Side-chain swaps in a minibinder against a Bacillota nucleotidyltransferase domain protein

The starting design is a 94-residue minibinder whose three helices all meet the target, a polymerase beta nucleotidyltransferase domain-containing protein from Bacillota. All structures and outcomes described here are model predictions, and none was measured in an experiment.

Target sequence: MIPFIEEIEDIKNQLIKLYNPSKIILFGSCAKGIAKKDSDIDLCVIGDYDNKKNRLMDMLINIESYRDIDFILYRETEWIKYIQDTATFASLINREGVVLYG

Starting design: SADTEGELGLLTAFMREAKALKEAQGKDSRPLFARMVAKLKEFLRDFRAVVREQFKDATTPELRAERMAIIRAHFDRTYVRFEADLQQILRDAQ

Predicted complex (target, then binder):
């Protein structure tokens, strides 16, 4: 069972509205079902970005939540490339995460 | 491009080095990945807290632009610290 599902759904809807991502994946303790009361929400957001630093800053400024959110960003082309390499964080997210959108 | 290799490309580069190191040792790289992710989370949490503090009373476009400059300077400083933390994790694992 995914904890904090109402808050996670709200964050997902904000991300879709503001950035139109191609995929959103929940990972970390929430995806594993071992989240504690004070756990962060870990989200992998895949989409088209001109500049990752600026997109990350914009997301951290504009996405509203009660819990801290850890964003990991990939372009679609990076995602496809990195999930084929077992040494990458992307491949770990792909194996252990829960697809929320896309 | 260099834009796709920003703060998240840095993590990917360090995780590739961690894998190579642990494969040469015949060991699992996942504990090092977890430590590197923890440092990323610390960096992002710090940055989100700074954004929240700087914008809580920024009521005009001019003031928000001024606060954005402070936020960007903090991001750049803490990015250097984040990189150093990743380097230390690799050094400790040698």

The binder's first helix lays Leu11 and Met15 against target Phe89. Its second helix covers target Leu56, Met57, Leu60 and Ile61 with nonpolar side chains and forms salt bridges to target Asp40, Asp42 and Asp68. Its third helix and its N-terminal loop both reach target Lys53. Each variant below carries swaps in the binder and is compared with the parent sequence, meaning the best design up to that point.

Glu7 to Gly is predicted to strengthen binding. In the N-terminal loop, the glutamate rests against target Lys53, whereas glycine has no lasting contact. Losing a contact does not explain a gain, but glycine's flexible backbone may let the loop settle more comfortably. The swap joins the parent sequence.

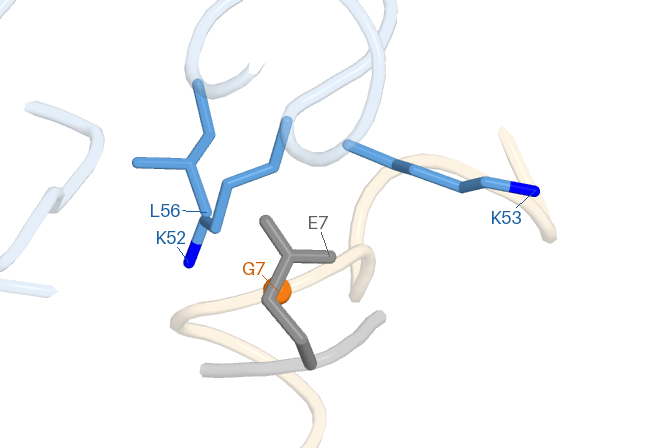
Glu7 to Gly beside target Lys52, Lys53 and Leu56, with the old side chain in gray, the new one in orange and target residues in blue. These views use one predicted model apiece and draw its polar contacts as dashes; a bond that most other predictions lack is treated as absent in the text.

Together, Thr4 to Glu, Glu5 to Tyr and Thr12 to Gln are predicted to weaken binding. The new loop residues only graze the target, Glu4 at target Lys52 and Arg75, and Tyr5 at target Lys52, Glu78 and Tyr82. In the first helix, Gln12 turns threonine's faint contact with target Tyr74 and Tyr82 into closer packing and a hydrogen bond to Tyr74. Added contacts evidently need not improve a design, though no single swap can be blamed.

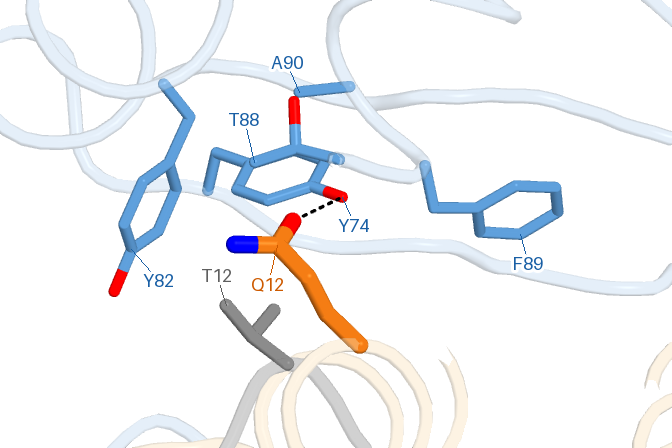
Thr12 to Gln among target Tyr74, Tyr82, Thr88, Phe89 and Ala90.

Swapping Met15 to Leu is predicted to weaken binding. Both side chains lie against target Phe89, so the contacts leave the difference unexplained. The longer, unbranched methionine may adapt better to the ring.

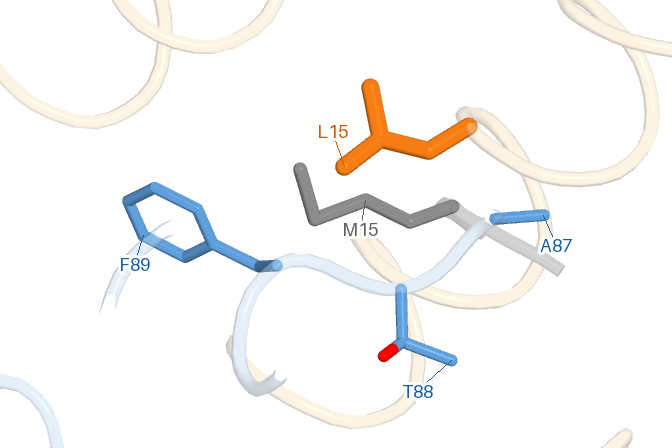
Met15 to Leu beside target Ala87, Thr88 and Phe89.

A variant with Thr4 to Leu, Gln25 to Arg and Arg30 to Asp is predicted to bind more weakly. These positions lie in the loop, first helix and second helix respectively, and none holds a contact with the target before or after. Any cost is presumably indirect, perhaps through the binder's own shape or charge.

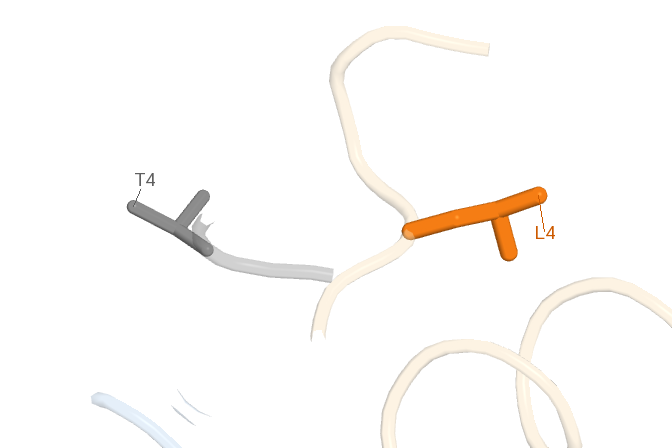
Thr4 to Leu, with the old binder overlaid on the new pose and no target residue near enough to draw.

For Phe55 to Leu, in the second helix, the prediction is weaker binding. Phenylalanine only brushes target Ile61, while leucine sits more firmly against it, so the interface offers no clear reason. The ring may help support the binder's own helices.

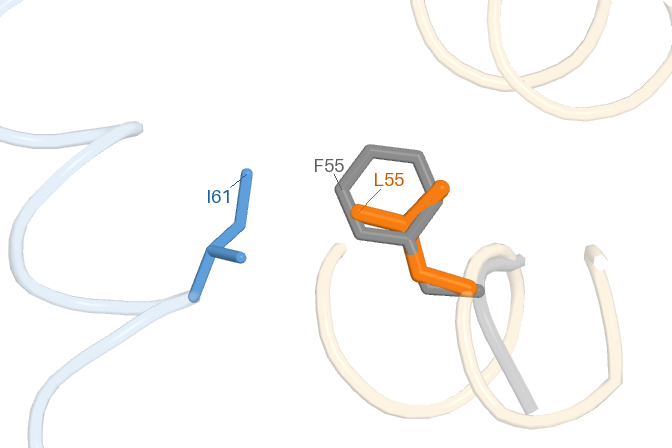
Phe55 to Leu near target Ile61, with the old binder overlaid on the new pose.

Leu8 to Tyr, in the first helix, is predicted to weaken binding. Leucine nestles against target Lys52 and the strand residues Ile72, Leu73 and Tyr74. Tyrosine gives up target Tyr74 and hydrogen bonds to the backbone of target Phe71, while binder Lys19 gains a hydrogen bond to target Thr86. A compact nonpolar side chain seems to suit this strand better than a large ring with a polar tip.

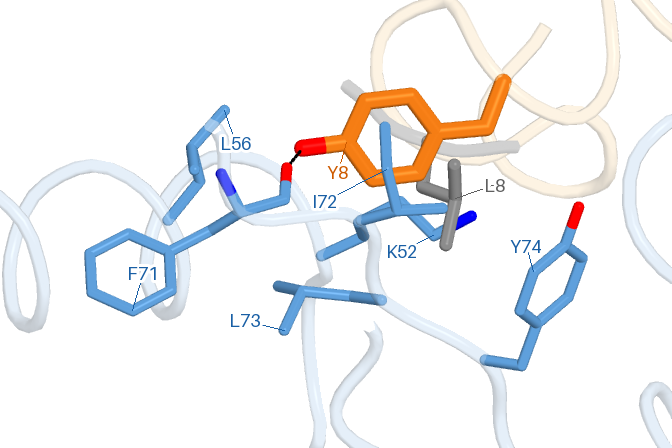
Leu8 to Tyr among target Lys52, Leu56, Phe71, Ile72, Leu73 and Tyr74.

Changing Glu5 to Thr is predicted to weaken binding. Glutamate lightly touches target Arg75, whereas threonine leans on target Lys52. Both partners are positively charged, so removing the acid plausibly costs electrostatic attraction.

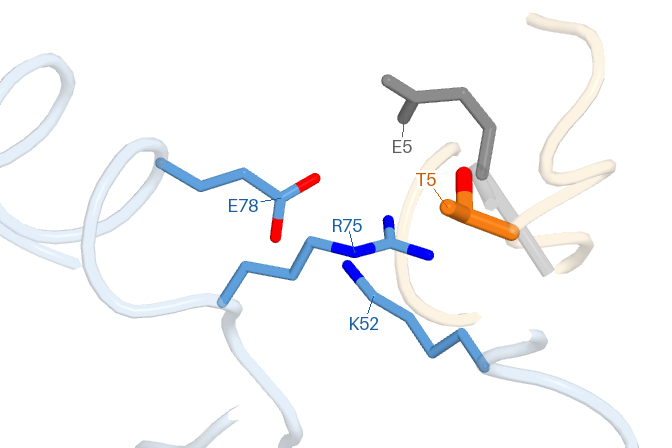
Glu5 to Thr near target Lys52, Arg75 and Glu78.

Phe47 to Leu, in the second helix, is predicted to strengthen binding. The ring lies across target Met57, Leu60 and Ile61, while leucine settles against target Leu56 and Leu60. Elsewhere, binder Thr4 gains a backbone-to-backbone hydrogen bond with target Lys52, binder Glu5 a salt bridge to that same lysine, and binder Lys19 a hydrogen bond to target Thr86. The smaller side chain may let the whole binder seat better. Leu47 is carried forward with Gly7.

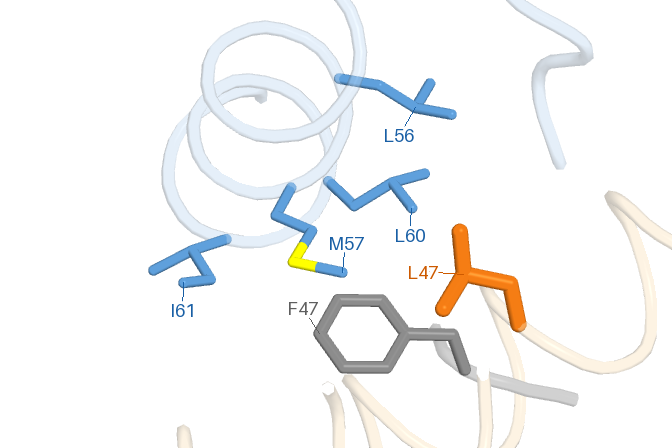
Phe47 to Leu against target Leu56, Met57, Leu60 and Ile61.

With Asp3 to Pro, binding is predicted to weaken. Aspartate's glancing contact with target Lys53 disappears, as do the backbone bond from binder Thr4 to target Lys52 and the salt bridges from binder Glu5 to target Lys52 and Arg75. Proline restricts the backbone and may pull its loop neighbors out of position.

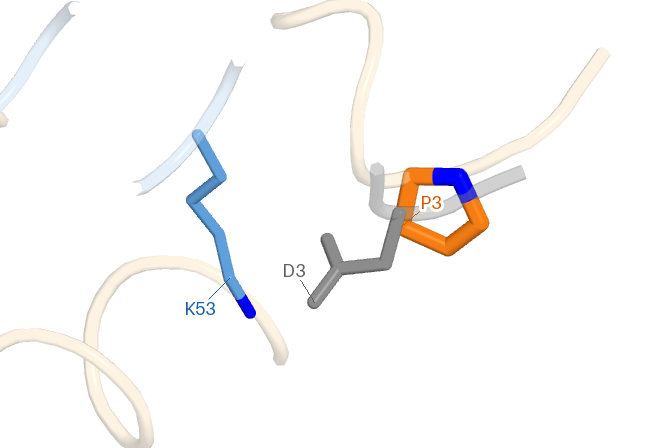
Asp3 to Pro near target Lys53.

Combining Lys41 to Gln, Leu47 to Phe and Phe55 to Met, all in the second helix, is predicted to weaken binding. Gln41 trades a salt bridge with target Asp42 for a hydrogen bond to target Asp70, and Met55 loses the contact that Phe55 now makes with target Ile61. Phe47 returns to its earlier footprint, and the loop's bonds to target Lys52 vanish. That reversal probably contributes, since it was compared on its own, but the other swaps' shares are unknown.

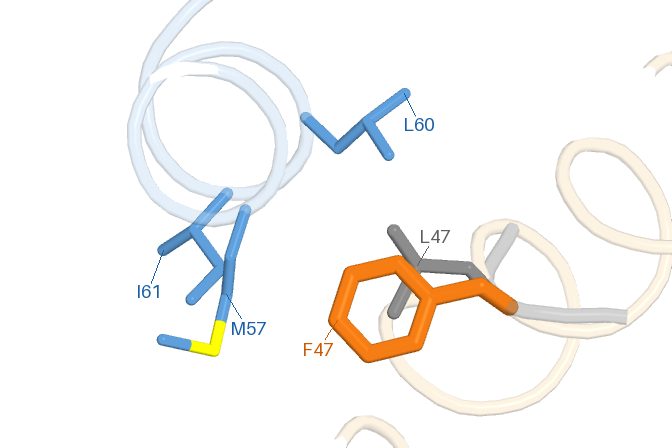
Leu47 to Phe against target Met57, Leu60 and Ile61, with the old binder overlaid on the new pose.

Val37 to Phe, Phe55 to Ala and Arg72 to His are together predicted to weaken binding greatly. In the second helix, Phe37 keeps valine's contact with target Phe89 and reaches target Phe27, while Ala55 no longer meets target Ile61. In the third helix, His72 hydrogen bonds to target Lys53 instead of Asn54. The loop's bonds to target Lys52 are lost. Adding bulk at one end of a helix and removing it at the other may shift the binder, although the effects cannot be separated.

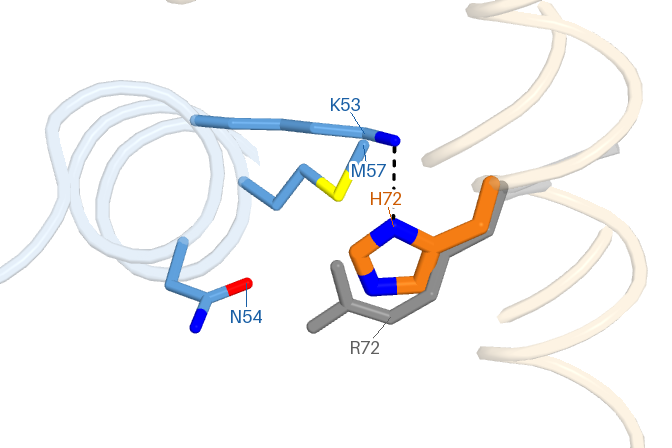
Arg72 to His beside target Lys53, Asn54 and Met57.

Weaker binding is predicted for Glu5 to Ser. Serine touches target Lys52 and Lys53 but cannot reproduce glutamate's salt bridges to target Lys52 and Arg75, and the backbone bond from binder Thr4 goes too. Binder Asp3 takes up a salt bridge with target Arg75, apparently without making up the loss.

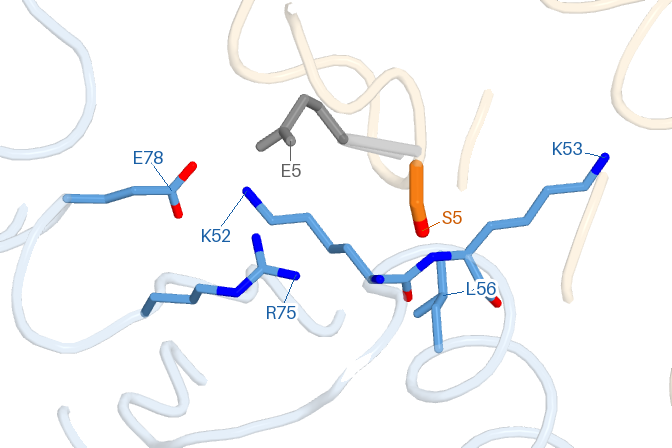
Glu5 to Ser among target Lys52, Lys53, Leu56, Arg75 and Glu78.

Leu47 to Tyr is predicted to weaken binding by a large margin. Like phenylalanine, tyrosine contacts target Met57 and Leu60 and misses Leu56. Farther away, binder Thr4 and Lys19 lose their hydrogen bonds, and binder Leu8 leaves target Tyr74. A ring here seems to disturb how the binder sits, and a hydroxyl on this nonpolar patch may add to the cost.

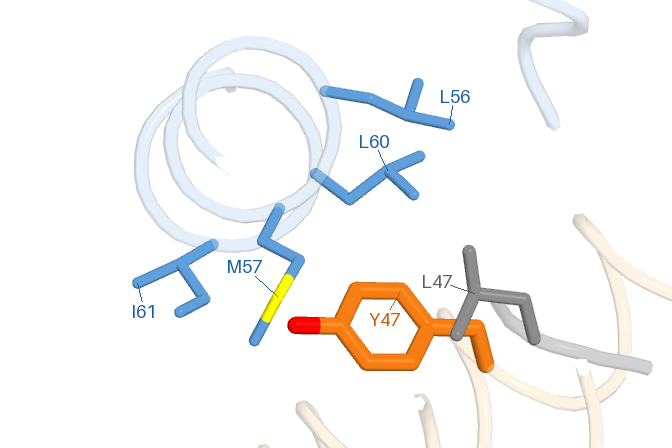
Leu47 to Tyr against target Leu56, Met57, Leu60 and Ile61.

Swapping Glu5 to Asp is predicted to weaken binding. Aspartate keeps the salt bridge to target Lys52 and stays near the like-charged target Glu78, but loses the bridge to target Arg75. Since it has the same charge and is one carbon shorter, reach appears to matter as well as charge.

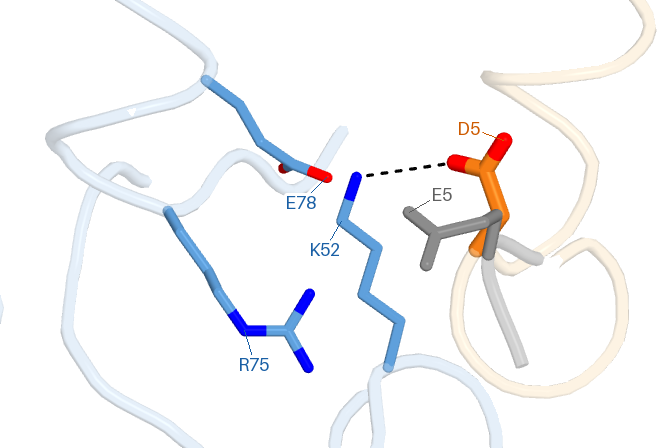
Glu5 to Asp near target Lys52, Arg75 and Glu78.

For Asp3 to Leu, Leu11 to Gln and Arg48 to Val together, the prediction is much weaker binding. From the second helix, Arg48 forms salt bridges with target Asp40, Asp68 and Asp70 and hydrogen bonds to the backbone of target Ile69. Valine merely rests against Asp68. Gln11 puts a polar amide against target Phe89, Leu3 makes no lasting contact, and the loop loses its bonds to target Lys52. Removing the arginine is a plausible major cost, but no variant tests it alone.

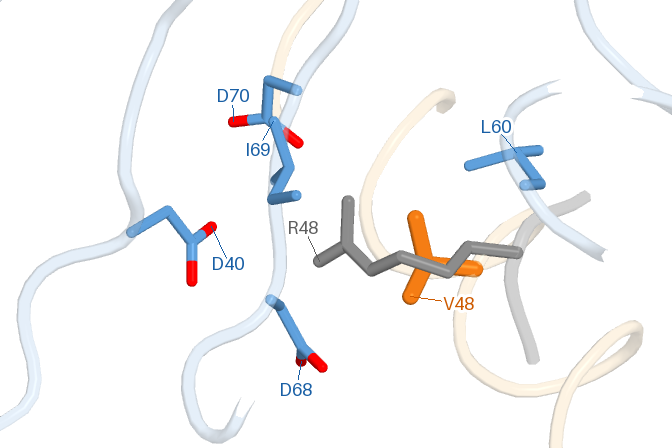
Arg48 to Val among target Asp40, Leu60, Asp68, Ile69 and Asp70.

A variant carrying Asp3 to Tyr, Glu5 to Asp and Arg72 to Leu is predicted to bind more weakly. Tyr3 finds no stable partner, and Asp5 touches target Lys52 but forms no salt bridge. Leu72 lies against target Lys53, giving up arginine's hydrogen bond to target Asn54 and contact with target Met57. Asp5 is unfavorable by itself and may account for part of the result.

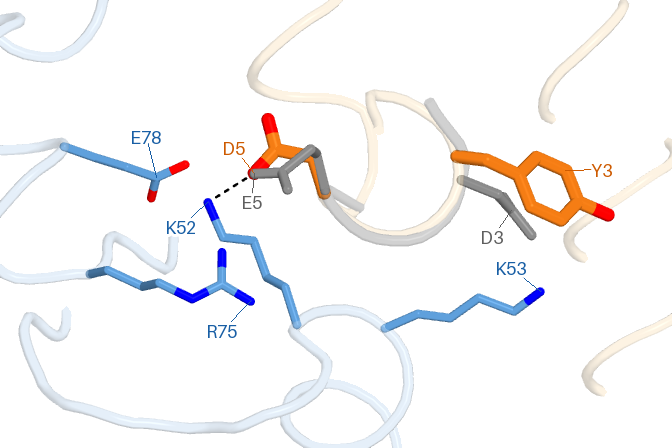
Glu5 to Asp and Asp3 to Tyr near target Lys52, Lys53, Arg75 and Glu78.

Arg52 to Tyr, in the binder's second helix, is predicted to weaken binding. Arginine pairs with target Asp68, whereas tyrosine makes no persistent contact. The lost salt bridge is the likely cause, as a neutral ring offers little to this acidic region.

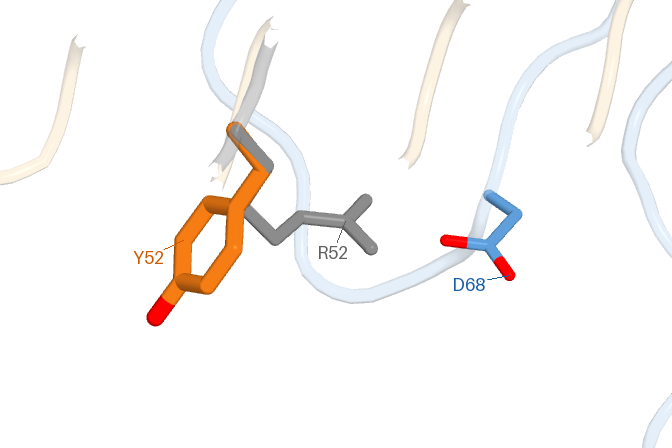
Arg52 to Tyr near target Asp68.

In the third helix, Met68 to Lys, Arg72 to Ser and Phe75 to Tyr are together predicted to strengthen binding. Lys68 lies against target Ile61, where methionine met target Met57. Ser72 keeps contact with Met57 and exchanges arginine's hydrogen bond to target Asn54 for hydrogen bonding to target Lys53. Tyr75 stays against Lys53 but leaves Met57, and binder Glu5 gains a backbone hydrogen bond to target Lys52. Relieving repulsion between binder Arg72 and target Lys53 may help, yet the His72 and Leu72 combinations also removed that arginine and fared worse. The credit belongs to the set, and all three swaps enter the parent sequence.

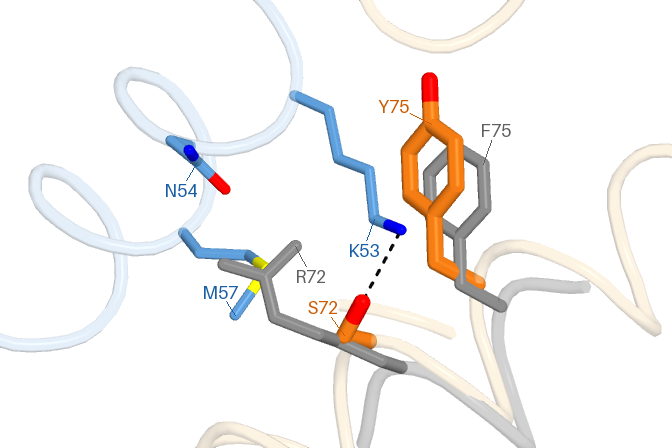
Arg72 to Ser and Phe75 to Tyr beside target Lys53, Asn54 and Met57.

Arg16 to Lys, in the first helix, is predicted to leave binding about the same. Either side chain forms a salt bridge with target Asp85, suggesting that either positive group serves. The parent sequence keeps Arg16.

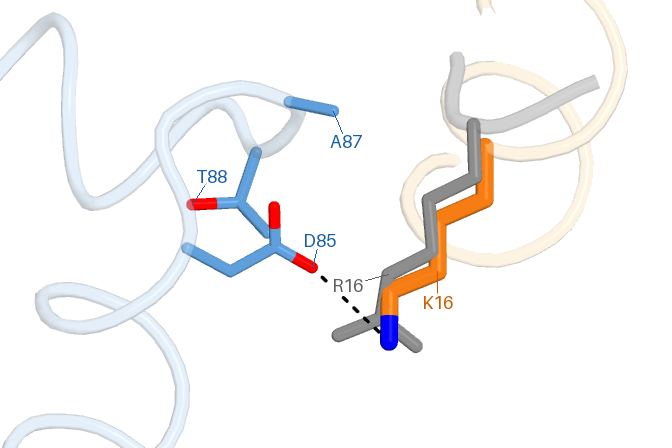
Arg16 to Lys near target Asp85, Ala87 and Thr88.

The best design overall carries Glu7 to Gly, Phe47 to Leu, Met68 to Lys, Arg72 to Ser and Phe75 to Tyr. It is predicted to bind far better than the starting design, and its interface is modelled with confidence.

Final design: SADTEGGLGLLTAFMREAKALKEAQGKDSRPLFARMVAKLKEFLRDLRAVVREQFKDATTPELRAERKAIISAHYDRTYVRFEADLQQILRDAQ

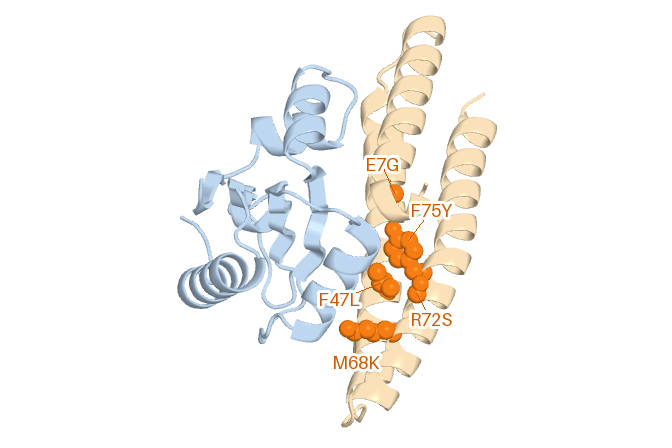
The whole final complex, with the target in pale blue, the binder in pale orange and side chains that differ from the start as orange spheres.

Against this target, the predictions favor well-fitted nonpolar side chains bordered by complementary charges. Single swaps support binder Leu47 on target Leu56 and Leu60, Leu8 along the target strand from Ile72 to Tyr74, Met15 on target Phe89, and Phe55 beside target Ile61. Binder Leu11, Val37 and Leu40 also cover Phe89, though none is tested alone.

The target's acidic patch of Asp40, Asp42, Asp68 and Asp70 is met by binder Lys41, Arg45, Arg48 and Arg52, with the most direct evidence for Arg52. Target Asp85 accepts either arginine or lysine at binder position 16. In the binder's loop, the predictions favor glycine at 7 and a glutamate at 5, long enough to reach target Arg75. Along the target helix bearing Lys53, they favor binder Lys68, Ser72 and Tyr75 as a group. They disfavor rings at binder position 47, especially tyrosine, along with tyrosine at 8 or 52, proline at 3, leucine at 15 or 55, and shorter or uncharged side chains at 5.